A surface that mixes oily side chains with threonines, charges and exposed backbone poses an awkward chemical problem: a binder has to cover the oily parts without leaving polar groups stranded. Here that surface belongs to an EfeO-type cupredoxin-like domain-containing protein from Cystobacter, and the binder is a helical miniprotein of 86 residues.

Target sequence, possibly a single domain: MAQLTVFIGTASQATYSGTPPVVKPGDSVLFILQNRTDTVTVEFDSGSPFSQKTFVLAGANTFTAQQTKTVVAGASGTYRFQAVPGLLPGQPGTVSGDIDVTPPQSPLP

Starting binder: NLSFEEIKEMIKNNLQRFFRRLEPDEEVKNNAEKREEFRDALLSAIMEEYDKFFEKQSLSEEEKEELRELLRREFLFHFYILFYLN

Backbone model:
């Protein structure tokens, strides 16, 4: 079960299963198309909390219309992304969002 | 309103740009069954997207079939490079 779901819909901002969209290293994050079936590329151009900086969501088949990613051990802070359509004109536009990764906790503040 | 030749160039350019930005998932790339399943699913999704686009254009059925074959060929070429070659 994913700790956070990121919905890539038709609005300019992503929506989330929880607010704020906060996760910790080791958590799973599900990216899923909502109300669209075109091909989009999710891009983390300023750094990624995952092992990939880019990945695709496409179509209506759950195998390609969603991706689950695991937060890497060294991730910390806010990571911004854009989900960018790129194959055809006339699609819903770019969707922007972020993933906030809680720093590792220690016994001391 | 795009001509047949303009659509051909759009397909080539857009697939090239798409694959140049894409980073393969290592779990998928390194597992032949997952790699081929992903290839087929992604091609199917892209083909469906383009079929909807072709239906909006003034194209003959022969022209649509030529564009589908071009799309398949361009997709497989780029996919092979990215997912089968290191």
């Amino acid at each position: 079960m994913a700790q956070l779901t990121v919905f890539i819909g038709t609005a300019s901002q992503a929506t989330y299963s929880g607010t704020p969209p906060v996760v910790k290293p080791g958590d799973s994050v599900l990216f899923i198309l909502q109300n669209r079936t075109d091909t989009v590329t999710v891009e983390f151009d300023s750094g990624s909390p995952f092992s990939q900086k880019t990945f695709v969501l496409a179509g209506a088949n759950t195998f390609t219309a969603q991706q689950t990613k695991t937060v890497v051990a060294g991730a910390s802070g806010t990571y911004r992304f854009q989900a960018v359509p790129g194959l055809l004109p006339g699609q819903p536009g770019t969707v922007s969002g972020d993933i906030d990764v809680t720093p590792p906790q220690s016994p001391l503040p | 309103n795009l001509s047949f030749e303009e659509i051909k160039e759009m397909i080539k350019n857009n697939l090239q740009r798409f694959f140049r930005r894409l980073e393969p998932d290592e779990e998928v790339k390194n597992n032949a069954e997952k790699r081929e399943e992903f290839r087929d699913a992604l091609l199917s999704a892209i083909m469906e997207e383009y079929d909807k686009f072709f239906e909006k254009q003034s194209l003959s059925e022969e022209e649509k079939e030529e564009l589908r074959e071009l799309l398949r060929r361009e997709f497989l070429f780029h996919f092979y490079i990215l997912f089968y070659l290191n």

Every structure and outcome here is a model's prediction, untested by experiment. Each variant is made from the incumbent, the best design so far, and compared with it. Residues belong to the binder unless assigned to the target.

## Variant 1

Q: What does L22I+I46F+Y50R do? L22 rests against target F55 and V56. I46 touches target L87, while Y50 covers target L87 and L88 and hydrogen-bonds to the L87 backbone.

A: It is less likely to bind, by the model. F46 reaches target T39 and L87, but I22 and R50 only graze the target. Losing the tyrosine's bond and nonpolar cover may contribute.

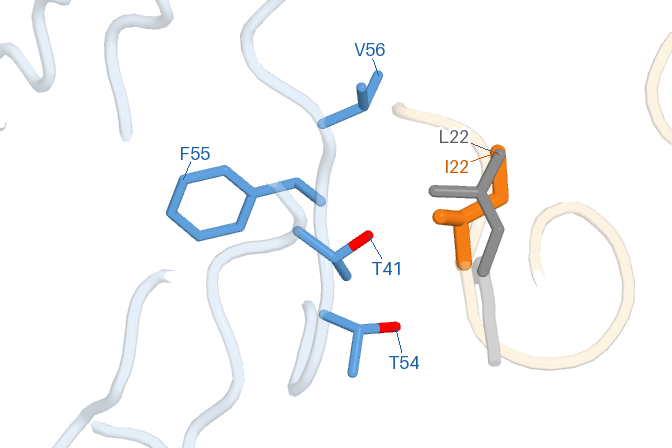
L22I near target T41, T54, F55 and V56, with the old side chain gray, the new one orange and target residues blue. Each close-up shows one of several predicted models, with close polar atoms joined by dashes; the text counts only contacts that most of the models share.

## Variant 2

Q: How does F18I+R21M+D25L fare? F18 spans target T39, V56 and L87, while R21 and D25 form salt bridges with target E43 and K69, respectively.

A: It is expected to hurt badly. I18 trades target T39 for G86, and both salt bridges vanish. The smaller side chain and the lost charge pairs could share the blame.

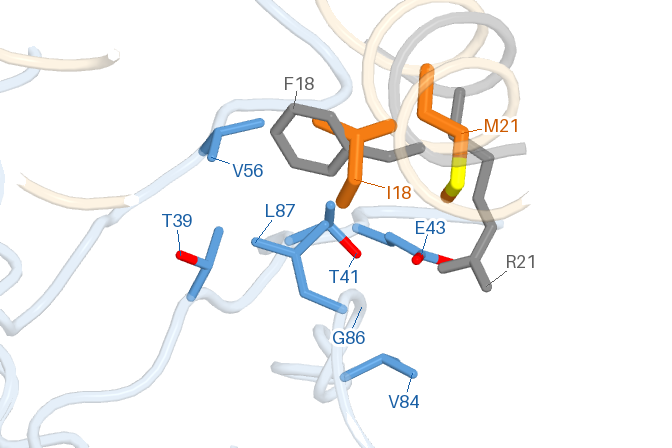
F18I and R21M near target T39, E43, V56 and L87.

## Variant 3

Q: What about M10I+F18V+E49H? M10 touches target L88, and F18 sits over target V56 and its neighbors. E49 hydrogen-bonds to target T39 and Q91, despite lying near the target's negative D38.

A: Binding is far less likely, by the model, which cannot place this variant reliably. That leaves no contacts to explain the result.

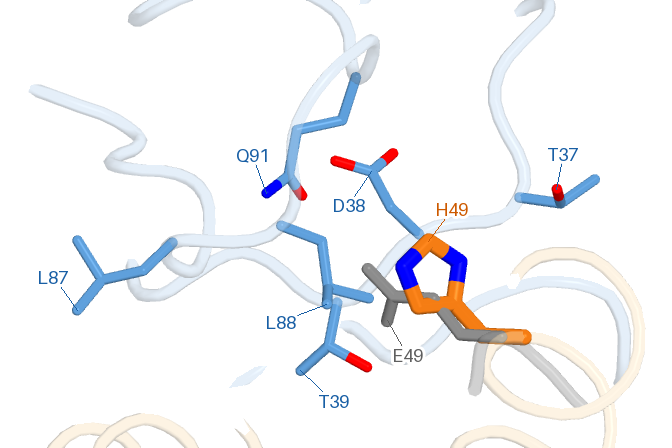
E49H near target D38, T39 and Q91.

## Variant 4

Q: And A45V+E49W? A45 meets target A58, and E49 supplies the hydrogen bonds to target T39 and Q91.

A: The pair is expected to hurt greatly. V45 adds contact with target D38 and G59, and W49 lies against target T37, D38, L88 and Q91. Bulk apparently cannot stand in for the lost hydrogen bonds, though valine may also crowd its spot.

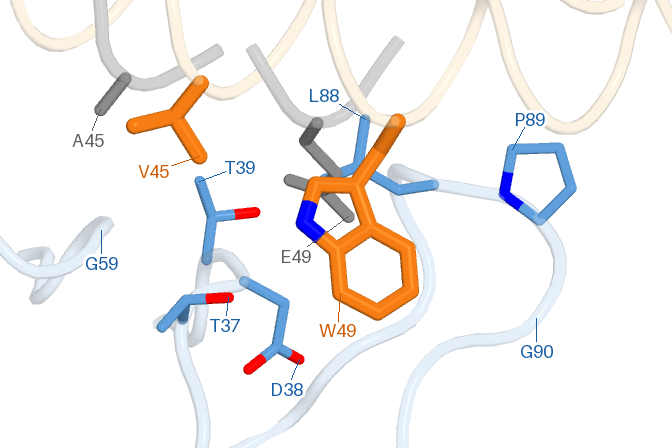
E49W and A45V near target D38, T39, G59 and L88.

## Variant 5

Q: What follows from L15P+R17F in the first helix? L15 and R17 only brush target L87 and G86, respectively.

A: By the model, binding becomes much less likely. F17 reaches target L87, but N14 loses its bond to that residue's backbone, and F18 leaves target T39 and V56. Proline probably distorts the helix that positions them.

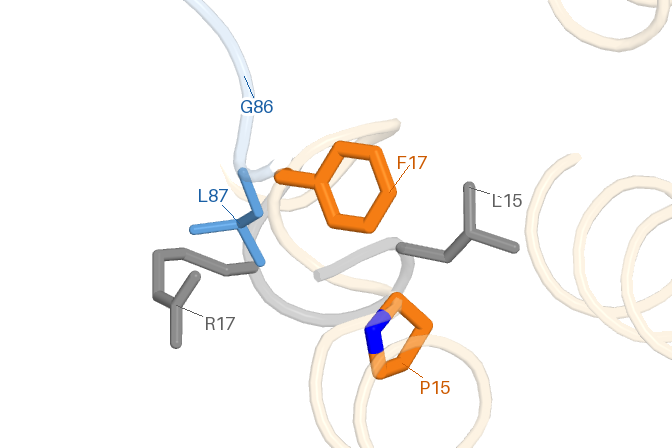
R17F and L15P near target G86 and L87.

## Variant 6

Q: How does R21Y+F53L compare? R21 pairs with target E43 and bonds through its backbone to target T54. F53 leans on target L88.

A: This is expected to hurt. The backbone bond and leucine contact survive, but the salt bridge goes, as do the bonds from E49 to target Q91 and Y50 to target L87. A smaller residue at 53 may support those neighbors less well.

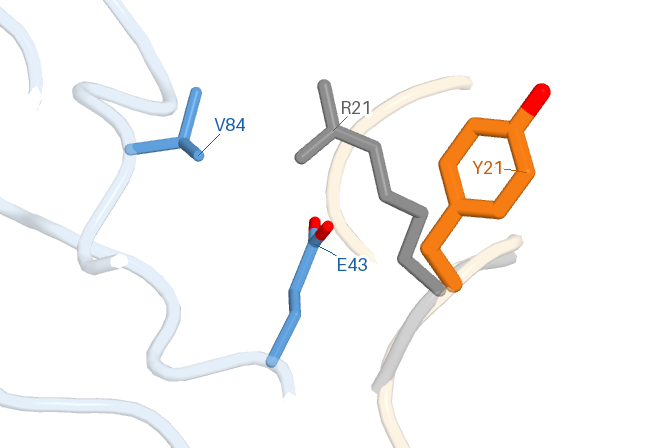
R21Y near target E43 and V84.

## Variant 7

Q: What comes of D25W+F38W+E49I? D25 pairs with target K69, F38 covers target V56, F63 and T64, and E49 bonds to target T39 and Q91.

A: The variant is far less likely to bind, by the model. W25 touches target Q52, W38 trades target V56 for Q67, and I49 makes no hydrogen bonds. Losing polar links at both ends of the interface is a plausible cause.

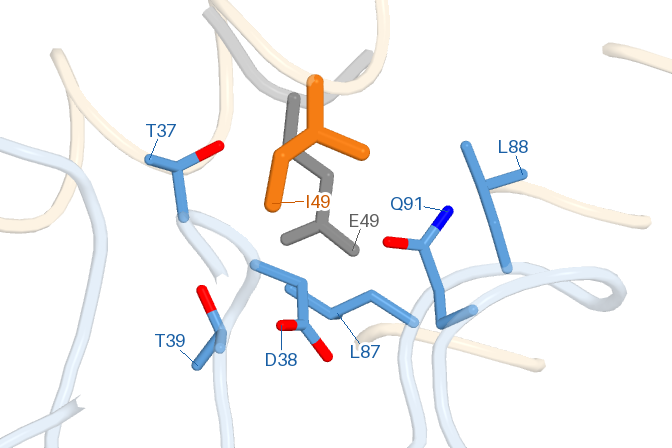
E49I near target D38, T39, L88 and Q91.

## Variant 8

Q: What happens with E49R+F53Y? Both original residues touch target L88, and E49 also sits beside target D38, which shares its charge.

A: This is expected to hurt severely, and no dependable complex emerges. Arginine might seem a natural partner for aspartate, but nothing here supports that idea.

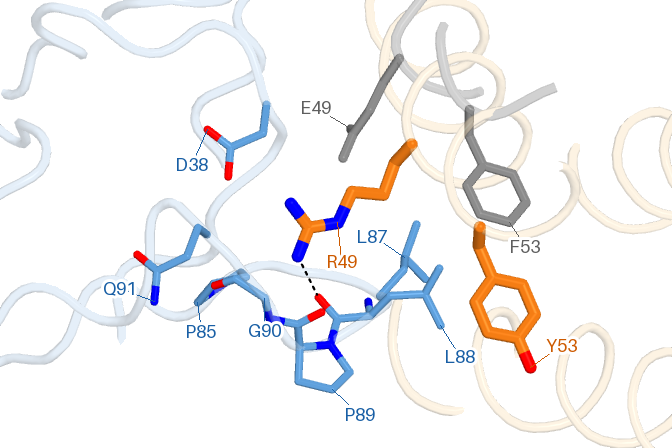
E49R and F53Y near target D38, L88, P89 and Q91.

## Variant 9

Q: How about R21Y+L42T+E49I? R21 pairs with target E43, L42 touches target V56, and E49 bonds to target T39 and Q91.

A: The model makes binding much less likely, and the binder's position is too uncertain to interpret. Replacing E49 keeps coinciding with large losses, though always alongside other changes.

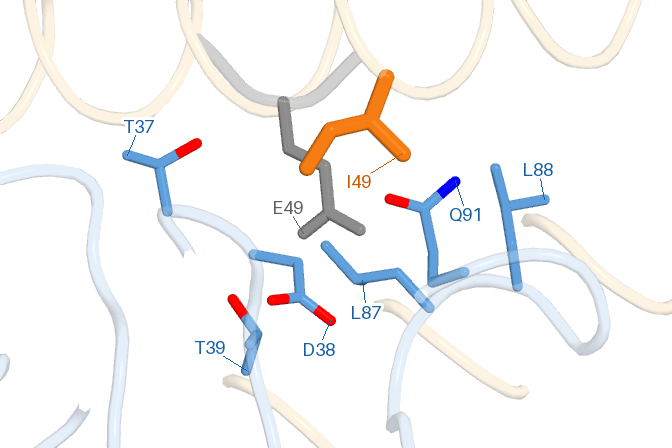
E49I near target T37, D38, T39 and Q91.

## Variant 10

Q: Where does L15F+E23W+A45F lead? L15 skims target L87, E23 hydrogen-bonds along target Q52, K53 and T54, and A45 faces target A58.

A: It is expected to hurt a great deal. The model finds no trustworthy arrangement, so crowding by the large rings is only a guess.

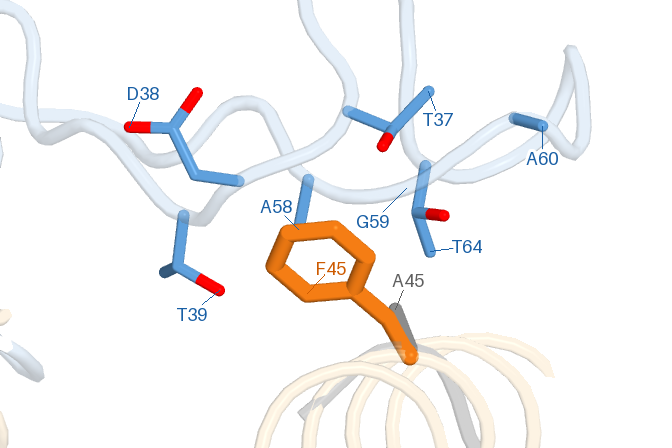
A45F near target D38, A58 and G59, with the variant laid onto the earlier design's pose.

## Variant 11

Q: What is the effect of R21N+K52R? R21 makes the salt bridge to target E43, and K52 hydrogen-bonds to target T37.

A: Binding is about as likely as before, by the model, so the starting design remains the incumbent. N21 keeps the backbone bond to target T54, R52 keeps the bond to target T37, and R17 gains one to the target's G86 backbone. The salt bridge seems dispensable in this setting.

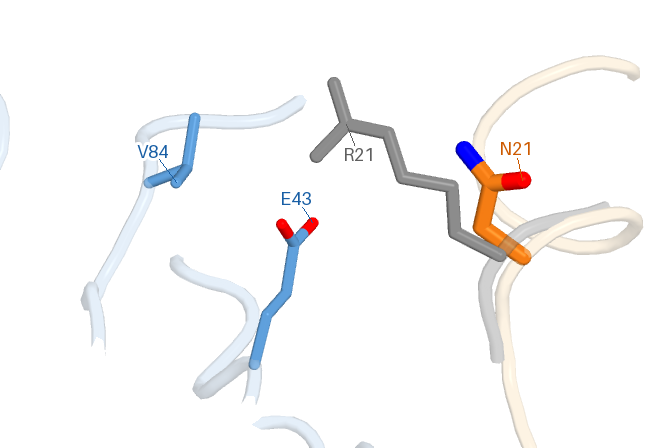
R21N near target E43 and V84.

## Variant 12

Q: What does E23D+K52R do? E23 runs along the backbone of target Q52, K53 and T54, while K52 bonds to target T37.

A: It is more likely to bind, by the model, and becomes the incumbent. Both residues keep their partners, so the contacts do not explain the gain. The shorter aspartate may hold the loop more firmly, but its effect is not isolated.

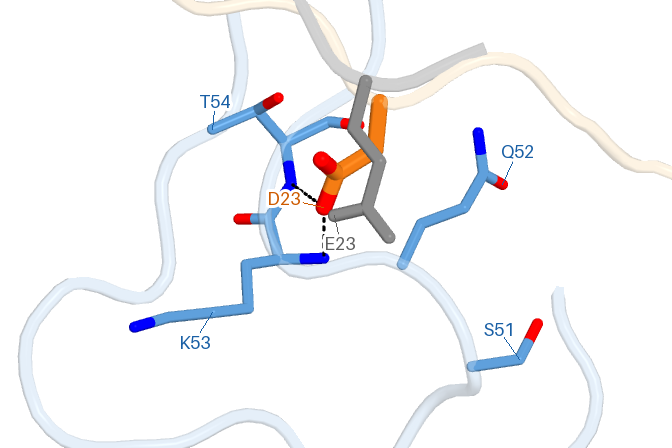
E23D near target S51, Q52, K53 and T54.

## Variant 13

Q: How does F38Y+L42Q fare? In the incumbent, F38 and L42 both meet target V56, and F38 also touches target T64.

A: The pair is expected to hurt sharply. Both new residues make only glancing contact, and L22 loses target F55. Polar groups probably suit the oily patch around that valine poorly.

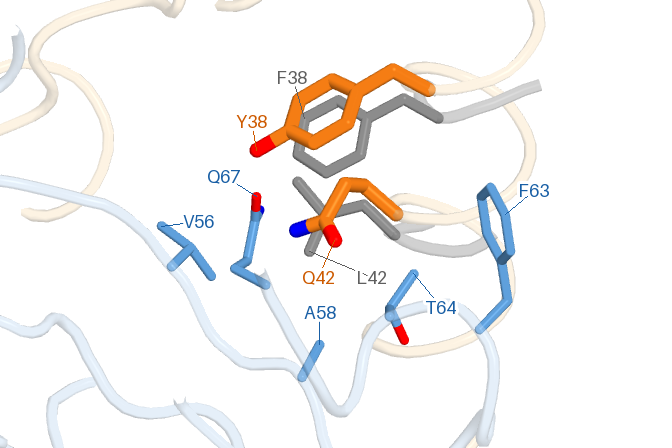
F38Y and L42Q near target V56, A58, F63 and T64.

## Variant 14

Q: And D23N+I46M? D23 bonds along target Q52 to T54, and I46 sits against target L87.

A: By the model, this variant is less likely to bind. N23 still bonds to the same stretch and M46 still touches the leucine, so the contacts offer little explanation. The lost charge or methionine's greater flexibility could matter.

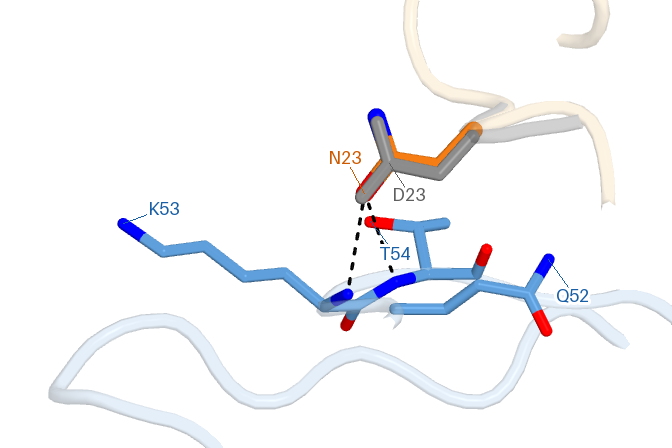
D23N near target Q52, K53 and T54.

## Variant 15

Q: What comes of R21K+Y50R+R52A? R21 pairs with target E43, Y50 covers and bonds to target L87, and R52 bonds to target T37.

A: These replacements are expected to hurt heavily. K21 preserves the salt bridge, but R50 retains only target L88, and A52 has no lasting contact. The two lost hydrogen bonds are the likelier culprits.

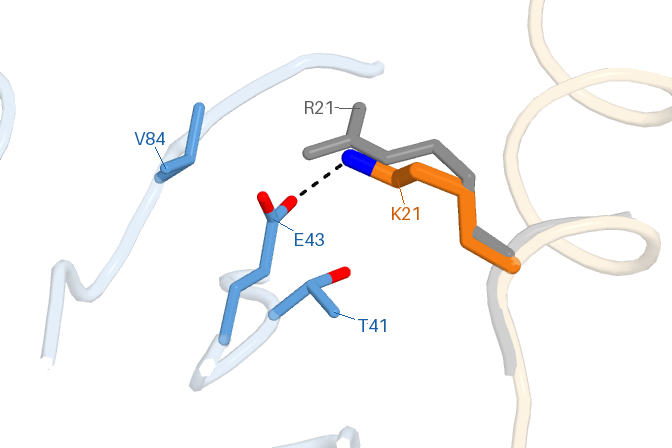
R21K near target T41, E43 and V84.

## Variant 16

Q: What about L2Y+R21K+E26P? Neither L2 nor E26 holds a steady contact with the target, while R21 pairs with target E43.

A: The combination is expected to help, and it becomes the incumbent. Y2 reaches target P89, and M10 shifts there from target L88. K21 keeps the salt bridge and adds target T41. P26 stays clear of the target but may steady the start of the second helix. Any of these could contribute.

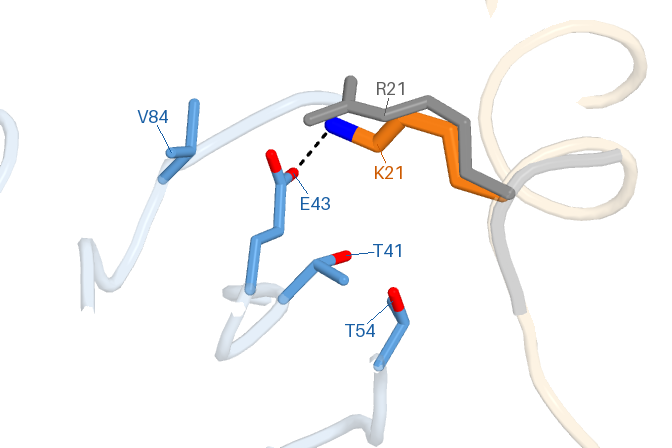
R21K near target T41, E43, T54 and V84.

## Variant 17

Q: What does E33A+E69K do? Neither of these binder glutamates is in regular contact with the target.

A: It is expected to make little difference, and the incumbent stays. The new residues also stay off the target, which probably explains the indifference.

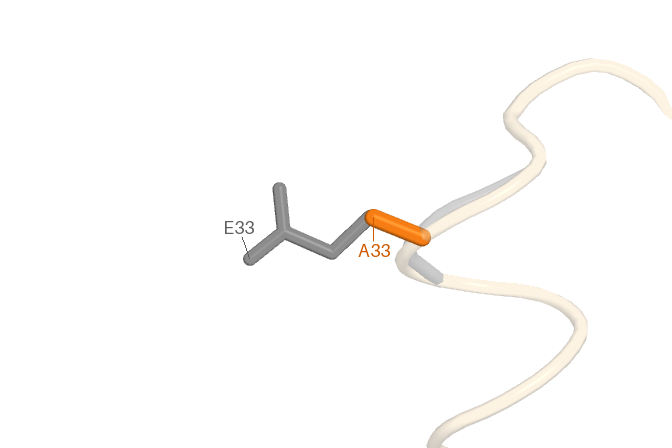
E33A, with no target residue close enough to draw.

## Variant 18

Q: How does N14I+P24Q+A41Q compare? N14 bonds to the target's L87 backbone, P24 grazes target Q52, and A41 touches target F63.

A: Binding is less likely, by the model. Q41 gains hydrogen bonds to target N61, and Q24 still only grazes the target. I14 touches target L87 but cannot make asparagine's bond, a loss that may outweigh the gains.

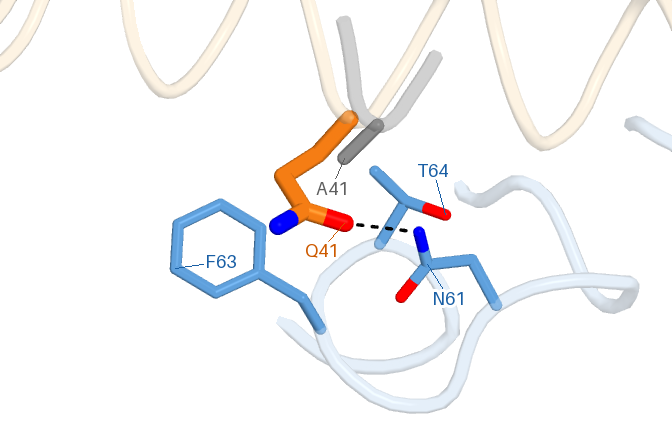
A41Q near target N61, F63 and T64.

## What the target wants

The best design overall is variant 16, which carries L2Y+R21K+E23D+E26P+K52R and has a confidently predicted interface.

Final binder: NYSFEEIKEMIKNNLQRFFRKLDPDPEVKNNAEKREEFRDALLSAIMEEYDRFFEKQSLSEEEKEELRELLRREFLFHFYILFYLN

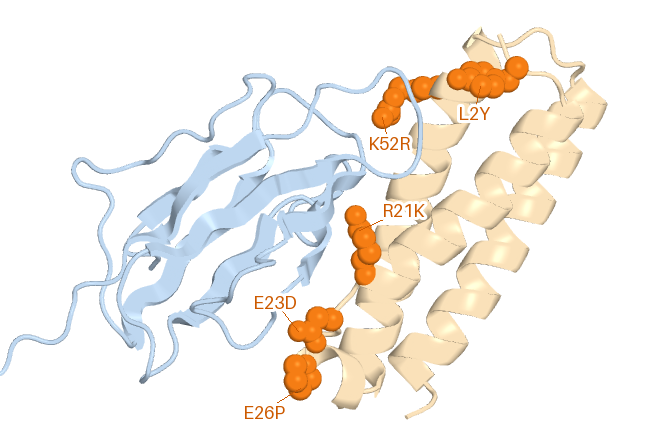
The final complex, with the target pale blue, the binder pale orange and side chains that differ from the start shown as orange spheres.

Since replacements always came in groups, preferences at single positions are inferences. The predictions favor nonpolar cover for two target patches. F18, F38 and L42 gather around target V56, with L22 on the neighboring F55. The target's L87, L88 and P89 loop takes F18, I46, Y50 and F53, with Y2 and M10 at its proline.

Around those patches, the predictions favor precise polar partners: N14 and Y50 for the target's L87 backbone, E49 for target T39 and Q91, R52 for target T37, and aspartate at 23 for the backbone of target Q52 to T54. D25 pairs with target K69, and K21 with target E43, although that second bridge appears optional.

The predictions argue against replacing E49 despite its acidic neighbor, putting polar groups at 38 and 42 or arginine at 50, enlarging A45, and placing proline in the middle of the first helix.